Biochemist: The target is an HTH DtxR-type domain-containing protein from Bacillota, and the binder is a nanobody, numbered sequentially along its chain.

Target sequence: MKLHASGEDYLEAILVLKKKLDMVRSVDVARHMGVSKPSVCVAVNTLKDGGFLTMDEDHLLHLTDVGREVAEKIYERHCFFTEQLIAAGVDPETAEVDACRIEHVISNESFERLKEAAFRNQESEISALSKAIKDKPIE

Starting nanobody: QVQLQESGGGLVQAGGSLRLSCAASGNISIFSVMGWYRQAPGKEREFVAGIGNRVTEYADSVKGRFTISRDNAKNTVYLQMNSLKPEDTAVYYCAALERYSRDYYWGQGTQVTVSS

Co-folded model of the target and the binder:
Amino acid sequence: MKLHASGEDYLEAILVLKKKLDMVRSVDVARHMGVSKPSVCVAVNTLKDGGFLTMDEDHLLHLTDVGREVAEKIYERHCFFTEQLIAAGVDPETAEVDACRIEHVISNESFERLKEAAFRNQESEISALSKAIKDKPIE
Amino acid sequence: QVQLQESGGGLVQAGGSLRLSCAASGNISIFSVMGWYRQAPGKEREFVAGIGNRVTEYADSVKGRFTISRDNAKNTVYLQMNSLKPEDTAVYYCAALERYSRDYYWGQGTQVTVSS
């Protein structure tokens, strides 16, 4: 089932809220995302029907295994792109906004390749730094 | 013009701890990677620890005892040194690679002395 970017944002929000709160309700999601309760209600029902979350008898929201996998993947992408944009000189507020846009549209293959490249580049940079320091004259 | 300044060195007994800091002064710069190096009397300068956004590396002699960390907002790198040994006695240098210019920077060093 194809999940829209807004649906992924809701799943990510629930993941983040679960880390802060023991019990997550639709009102918590609405407050966190800055959206109306009716909008959250529509999104929650869609995500329930899609198998990404459940609502228990106390109206608490729970991620299914599939929902958690999606939420964790989007959160990892968000953090990675925020870091890369800030490192490139992008203003932190702009970096957060742009990371949110990129995290939904990038393929998993492209994301994994970018992570690998960033890791190897920094390994190479540490090696180069060590060589430069070793080669510099003392005093 | 960017200059690095180490702080936190001193005299400590074996088994003790120290936390080194390295802050950039002058114009604000974005460092791609930063690292700590040390030079004991009569020895060559050696790598201690390095850090980027997604990588940390340690010399084998300090793994498990030292922890490198950074605060990107402050362009500051730290070295938490635990379980210090006399062989850790050295001048410790902070170094960095600036992301855009690709210039290397290093400080004047801070003395760490570990007594028996």

How does the starting design sit?

Structural biologist: Every structure and outcome here is predicted, not measured. The nanobody lies along the target helix that runs through Q122, E125, I126, L129 and I133, covering it with its CDR loops and with framework residues Y37, R45, F47 and W106. It also reaches a second helical stretch around target E83 and A87. Binder R54 forms a salt bridge with target E83, and binder R102 with target E125. This design is our first reference.

Biochemist: The first trial makes two substitutions in CDR1, S29Y and V33A. Do they undermine what the reference already does well?

Structural biologist: No, the variant is predicted to keep pace, and the reference stays. S29 has no steady partner, whereas the tyrosine reaches target I86. V33 lies against target Q122, E125 and I126; the smaller alanine gives up Q122 and meets L129. Binder R54 and L97 lose contacts meanwhile, so gains and losses may cancel.

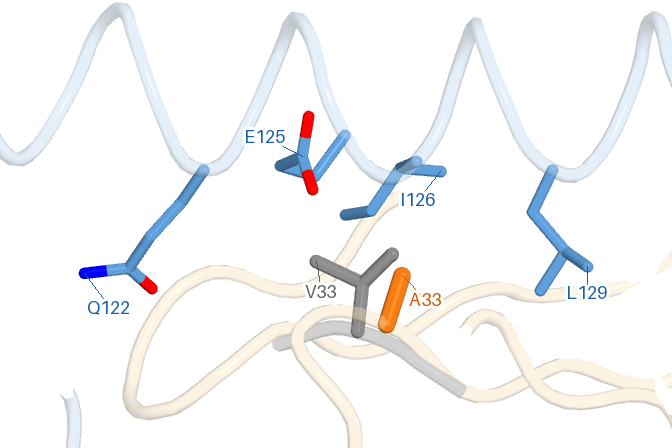
V33A beside Q122, E125, I126 and L129, with the old side chain gray, the new one orange and target residues blue. The close-ups each come from a single predicted structure, whose polar contacts are dashed; the description keeps to bonds found in a majority of the models.

Biochemist: Does N53L, in CDR2, favour or disfavour binding?

Structural biologist: Neither, by the prediction, so it is not kept. Leucine retains the backbone hydrogen bond to target Q122 and adds contact with E83 and Q84. Those polar neighbours may offer a hydrophobic side chain little reward, and binder Y100 loses its hydrogen bond to the backbone of target A87.

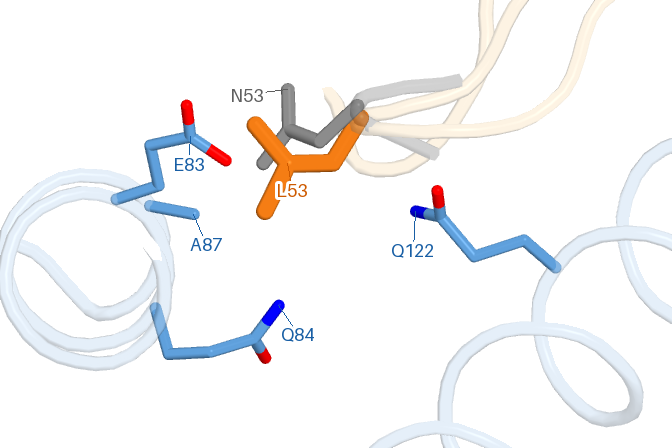
N53L with target E83, Q84, A87 and Q122.

Biochemist: I only have budget for variants that improve binding. Does G52N with R54S, both in CDR2, qualify?

Structural biologist: It doesn't; predicted binding falls sharply, and no reliable placement emerges. In the reference, G52 just brushes target Q122, while R54 meets F80 and pairs with E83. Serine cannot supply that salt bridge, and asparagine may crowd the space glycine leaves. Either could be responsible.

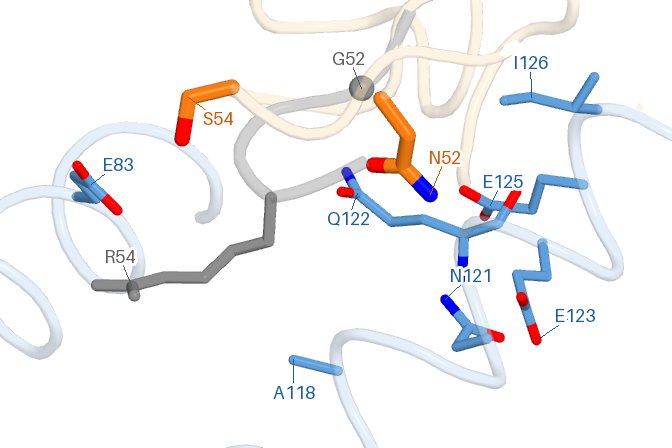
G52N and R54S laid onto the reference pose, near target E83, Q122 and I126.

Biochemist: Does Y104H, in CDR3, weaken the reference?

Structural biologist: No, it holds level in the prediction, and we leave it aside. Tyrosine covers target A128, L129 and A132, and histidine keeps L129 and A132. Binder N53 also gains a hydrogen bond to target E83. A smaller ring seems adequate for this nonpolar patch.

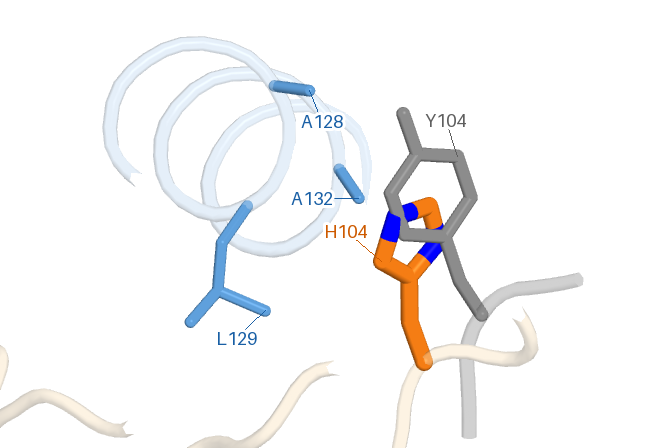
Y104H against target A128, L129 and A132.

Biochemist: What about V33A together with N53L: favourable or unfavourable?

Structural biologist: Favourable; predicted binding plainly improves, and this becomes the reference. A33 again trades target Q122 for L129. L53 keeps its backbone bond to Q122 but now rests against target A87, a better chemical match than E83 and Q84. Binder V55 gains a backbone bond to Q122, though Y37 loses some contacts. Since N53L alone made no difference, I infer that the smaller residue at 33 may let the loops settle differently, but V33A is not tested alone.

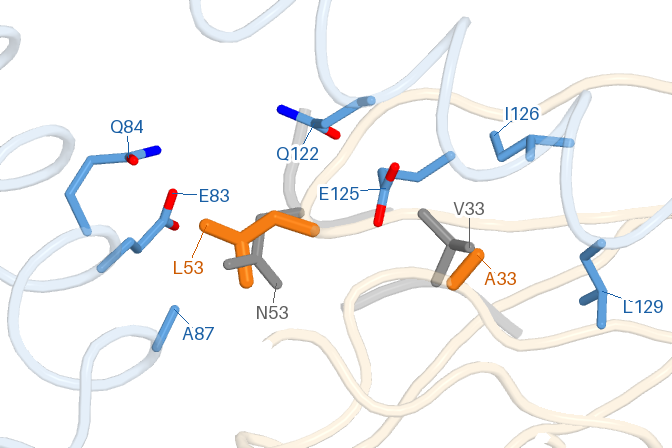
V33A and N53L with target A87, Q122, E125, I126 and L129.

Biochemist: Does G50F, in CDR2, earn a place in the budget?

Structural biologist: It doesn't; predicted binding goes down. Glycine only grazes target I126, while phenylalanine spreads over I126, L129, S130 and I133. But binder F47 loses its hold on I126 and S130. The new ring appears to displace one that already serves this surface.

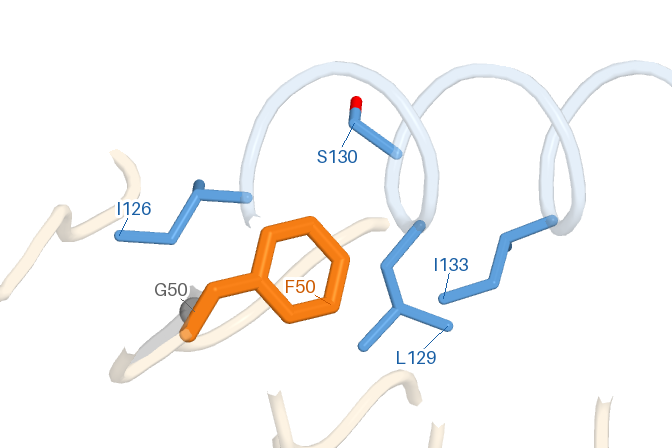
G50F against target I126, L129, S130 and I133.

Biochemist: Do M34L in CDR1 and A96L in CDR3 undermine the reference?

Structural biologist: Yes, severely: the prediction cannot settle on a complex. Both original residues have only glancing contact with target L129, so lost contacts explain little. These positions usually face into a nanobody's core, and reshaping them might disturb the loops they support.

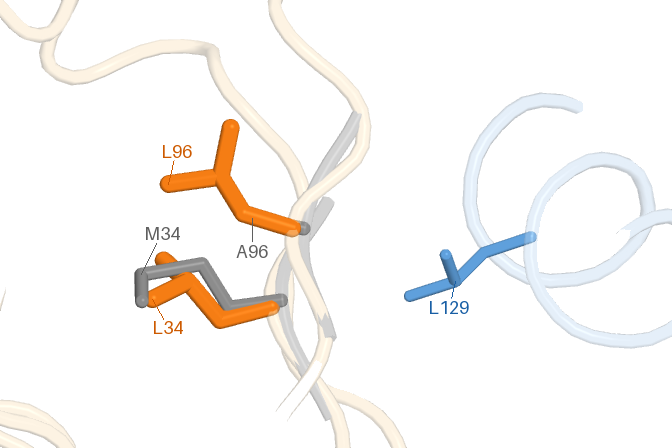
M34L and A96L laid onto the reference pose, near target L129.

Biochemist: How do you judge G52T with E57L, both in CDR2?

Structural biologist: They strongly disfavour predicted binding. Locally they look attractive: threonine turns glycine's faint contact into a hydrogen bond with target Q122 and packing against I126. Leucine removes the like-charge pairing of E57 with target E123 and still meets I126. Farther off, binder Y37 gains contacts while R45 loses its grip on target K136 and P137. The whole binder may be shifting, and neither substitution can be singled out.

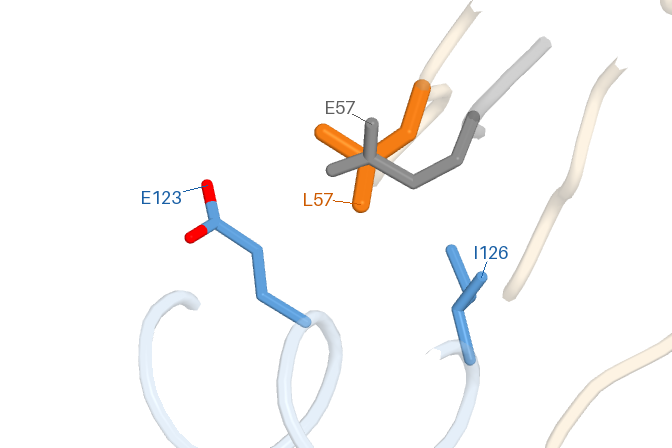
E57L beside target E123 and I126.

Biochemist: Would I51W with L53Y, also in CDR2, be worth paying for?

Structural biologist: No; predicted binding drops steeply, with no dependable pose. I51 hardly meets target I126 and probably supports the loop from within, while L53 lies against target A87. Either large aromatic ring could be too much for its space.

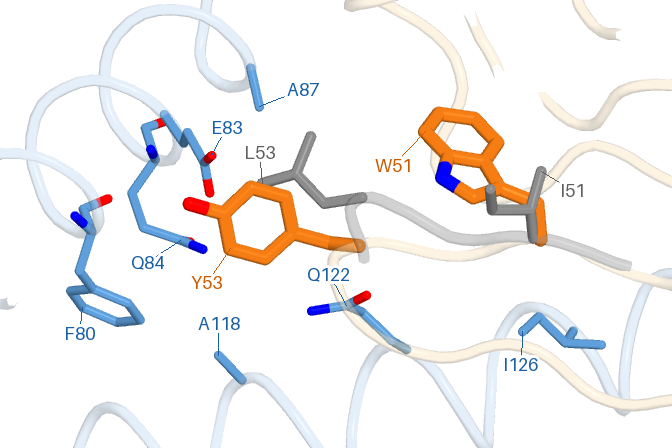
I51W and L53Y laid onto the reference pose, near target E83, A87, Q122 and I126.

Biochemist: Does E57I on its own compromise the reference?

Structural biologist: Yes, it is predicted to bind less well. Isoleucine touches target E123 and I126 without glutamate's charge repulsion. Yet, much as in the E57L variant, binder Y37 gains at target L129 and S130 while R45 slips, here from I133 and K136. I infer that a hydrophobic residue at 57 shifts the framework, at a cost greater than any relief from repulsion.

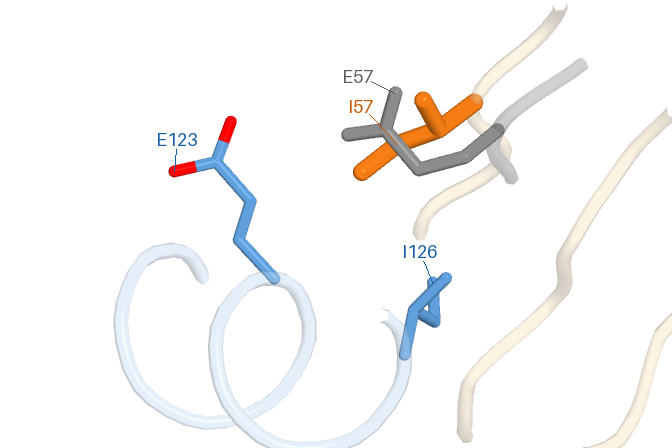
E57I beside target E123 and I126.

Biochemist: Which way do S32P in CDR1 and G52D in CDR2 push binding?

Structural biologist: Far down, in the prediction, and no credible pose remains. S32 hydrogen-bonds to target E125, which proline's side chain cannot do. Aspartate replaces a glycine close to target Q122 and I126, bringing bulk and negative charge toward an already acidic stretch. Every variant replacing G52 fares badly, though each carries a second substitution.

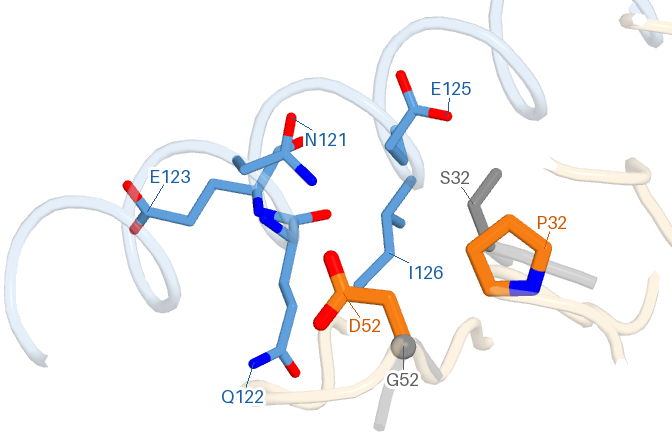
S32P and G52D laid onto the reference pose, near target Q122, E123, E125 and I126.

Biochemist: Does M34E in CDR1 with Y100F in CDR3 make the budget?

Structural biologist: It doesn't; predicted binding declines. Phenylalanine sits more firmly against target A88 than tyrosine does, and position 34 remains at the fringe of target L129. Binder Y37 gains contacts, but R45 and F47 lose some. A charge at a normally buried position is a plausible cause, although the pair leaves that unproven.

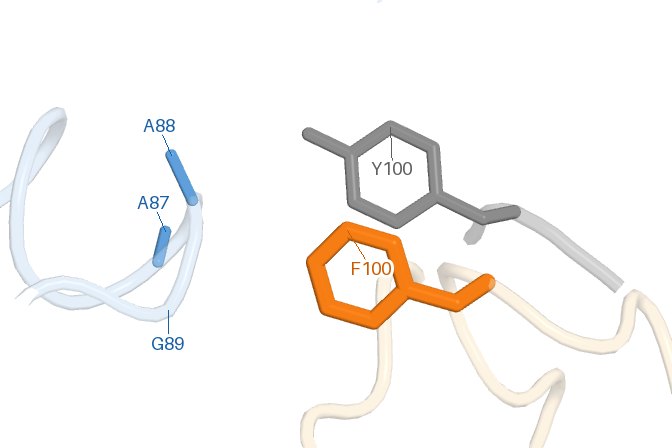
Y100F near target A87, A88 and G89.

Biochemist: Does I51Y alone undercut the reference?

Structural biologist: Yes, heavily; the prediction finds no convincing way to dock it. Isoleucine has almost no contact to lose, only a brush with target I126. Together with the I51W variant, this suggests that a large aromatic here distorts CDR2.

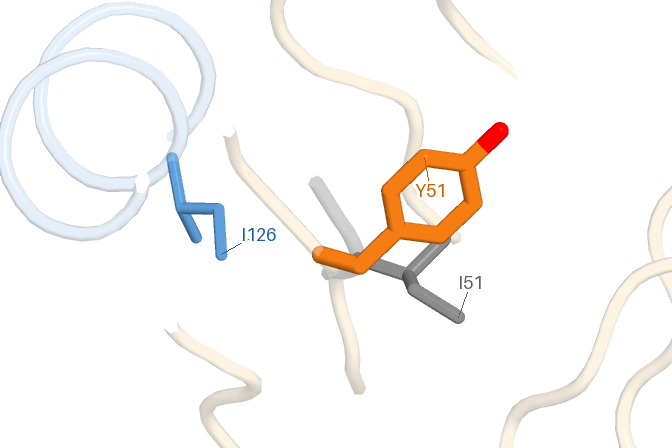
I51Y laid onto the reference pose, near target I126.

Biochemist: Is V55Q, in CDR2, a help or a hindrance?

Structural biologist: A large predicted hindrance, again without a trustworthy pose. Valine nestles against target F119 and Q122, and its backbone hydrogen-bonds to Q122. Glutamine is longer and polar, so it probably suits the aromatic F119 poorly and may unsettle that bond.

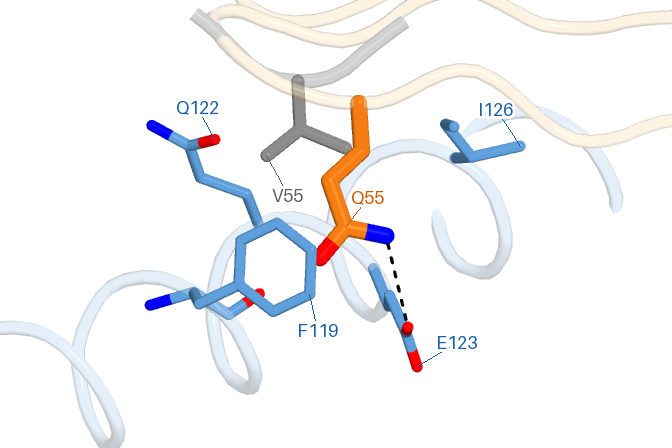
V55Q with target F119, Q122, E123 and I126.

Biochemist: Should I spend on R54I with Y104H?

Structural biologist: No; predicted binding goes down a long way. Isoleucine finds target F80, A118, F119 and Q122, but gives up the salt bridge to E83 and the backbone bond to Q122. Histidine slides from target L129 toward K136, keeping A132, and binder R45 loses its contacts with K136. Y104H was tolerated in the starting design, and the R54S variant also fared badly, so losing the arginine is the likelier cause.

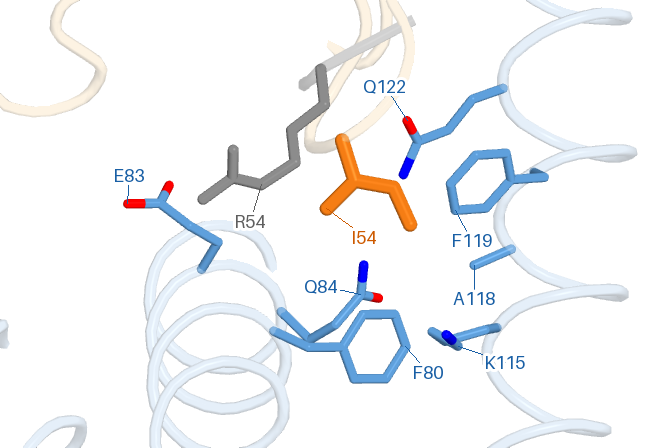
R54I among target F80, E83, A118, F119 and Q122.

Biochemist: Do L97V and Y100D, both in CDR3, erode what the reference has?

Structural biologist: Yes, the pair is predicted to bind more weakly. L97 only skims target E125, A128 and L129, and valine no longer reaches A128. Aspartate loses tyrosine's faint contact with target A88. Those losses seem small, but binder A33 also leaves target L129 and R45 leaves K136, so the shorter side chains may alter the overall seating.

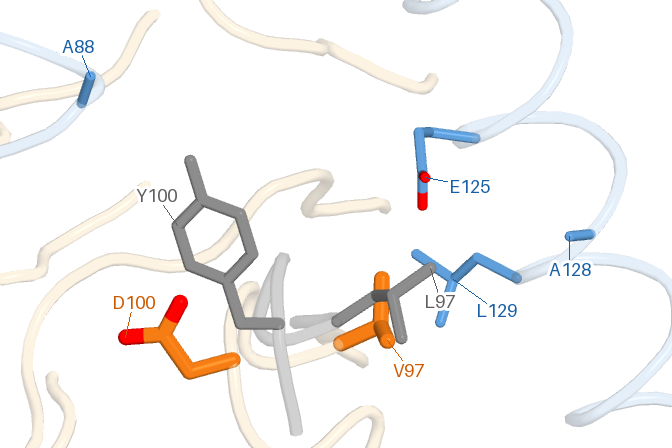
L97V and Y100D near target A88, E125, A128 and L129.

Biochemist: And does L53D with L97V favour or disfavour binding?

Structural biologist: It disfavours predicted binding greatly, and the pose becomes too uncertain to read. Aspartate replaces the leucine resting on target A87 and would put a negative charge near target E83. That is a reasonable suspect, but L97V, at the edge of target L129, appears in the preceding weaker variant too.

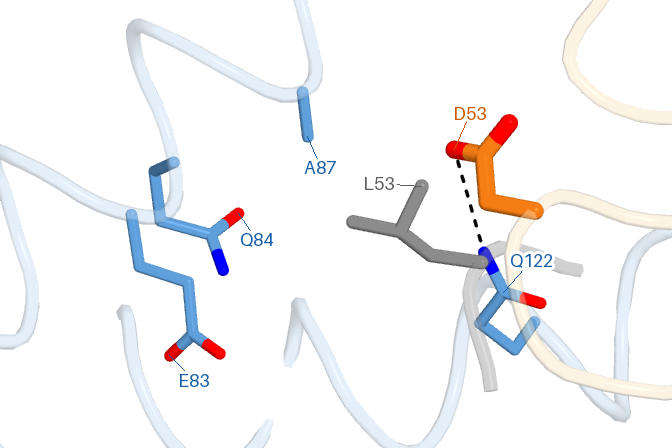
L53D with target E83, Q84, A87 and Q122.

Biochemist: Does S29Y by itself qualify for the budget?

Structural biologist: It qualifies; predicted binding plainly rises, and the variant becomes the reference. Serine scarcely reaches target I86 and A87, whereas tyrosine lies against both, with no other contact changing. Its ring likely extends the nonpolar patch that binder L53 makes at A87. That would fit the lack of gain from S29Y with V33A while position 53 was still asparagine.

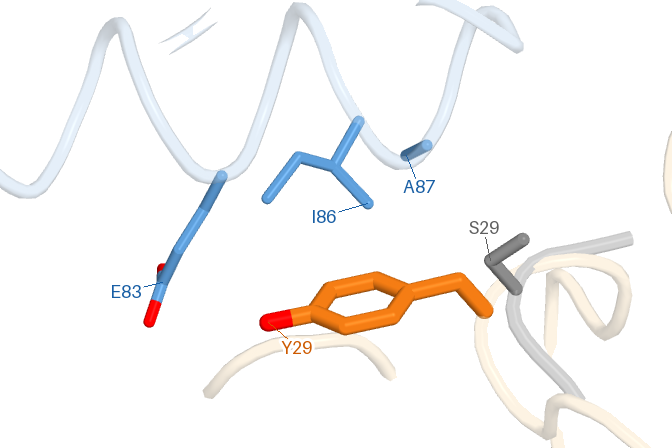
S29Y with target E83, I86 and A87.

Biochemist: Which design comes out best overall?

Structural biologist: The one carrying S29Y, V33A and N53L. It is predicted to bind far better than the starting design, although confidence in its modelled interface is only moderate.

Final nanobody: QVQLQESGGGLVQAGGSLRLSCAASGNIYIFSAMGWYRQAPGKEREFVAGIGLRVTEYADSVKGRFTISRDNAKNTVYLQMNSLKPEDTAVYYCAALERYSRDYYWGQGTQVTVSS

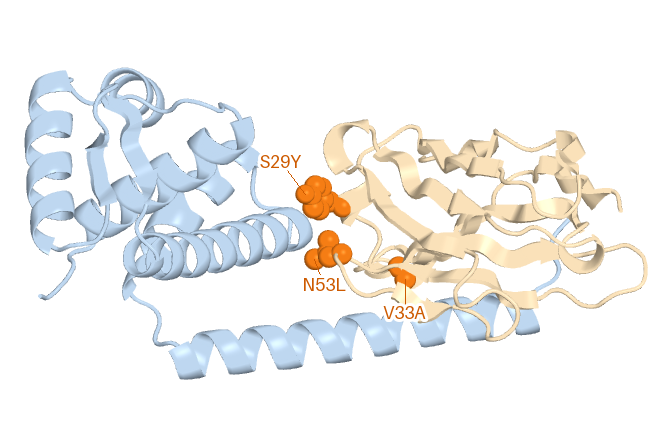
The final complex, with the target pale blue, the binder pale orange and the side chains that differ from the start as orange spheres.

Biochemist: So what does this target want from a binder?

Structural biologist: The predictions favour nonpolar cover for target I86 and A87, from an aromatic at binder 29 and leucine at 53, combined with a small alanine at 33 against target I126 and L129. They favour keeping the compact, hydrophobic V55 beside target F119, and the CDR2 backbone bonds to target Q122. The target's acidic residues are met by binder R54 at E83, and by S32 and R102 at E125. Farther along the helix, binder F47, Y37, Y104, W106 and R45 cover the stretch from target I126 to K136, and R45 loses contacts in many of the weaker variants.

They disfavour aromatic bulk at binder 50 and 51, glutamine at 55, and a hydrophobic replacement for E57, despite its like-charged neighbour. On the less direct evidence of paired substitutions, they also favour leaving G52, M34, A96 and L97 alone and keeping negative charge away from 53. Added contacts seem to help only when the rest of the interface stays seated.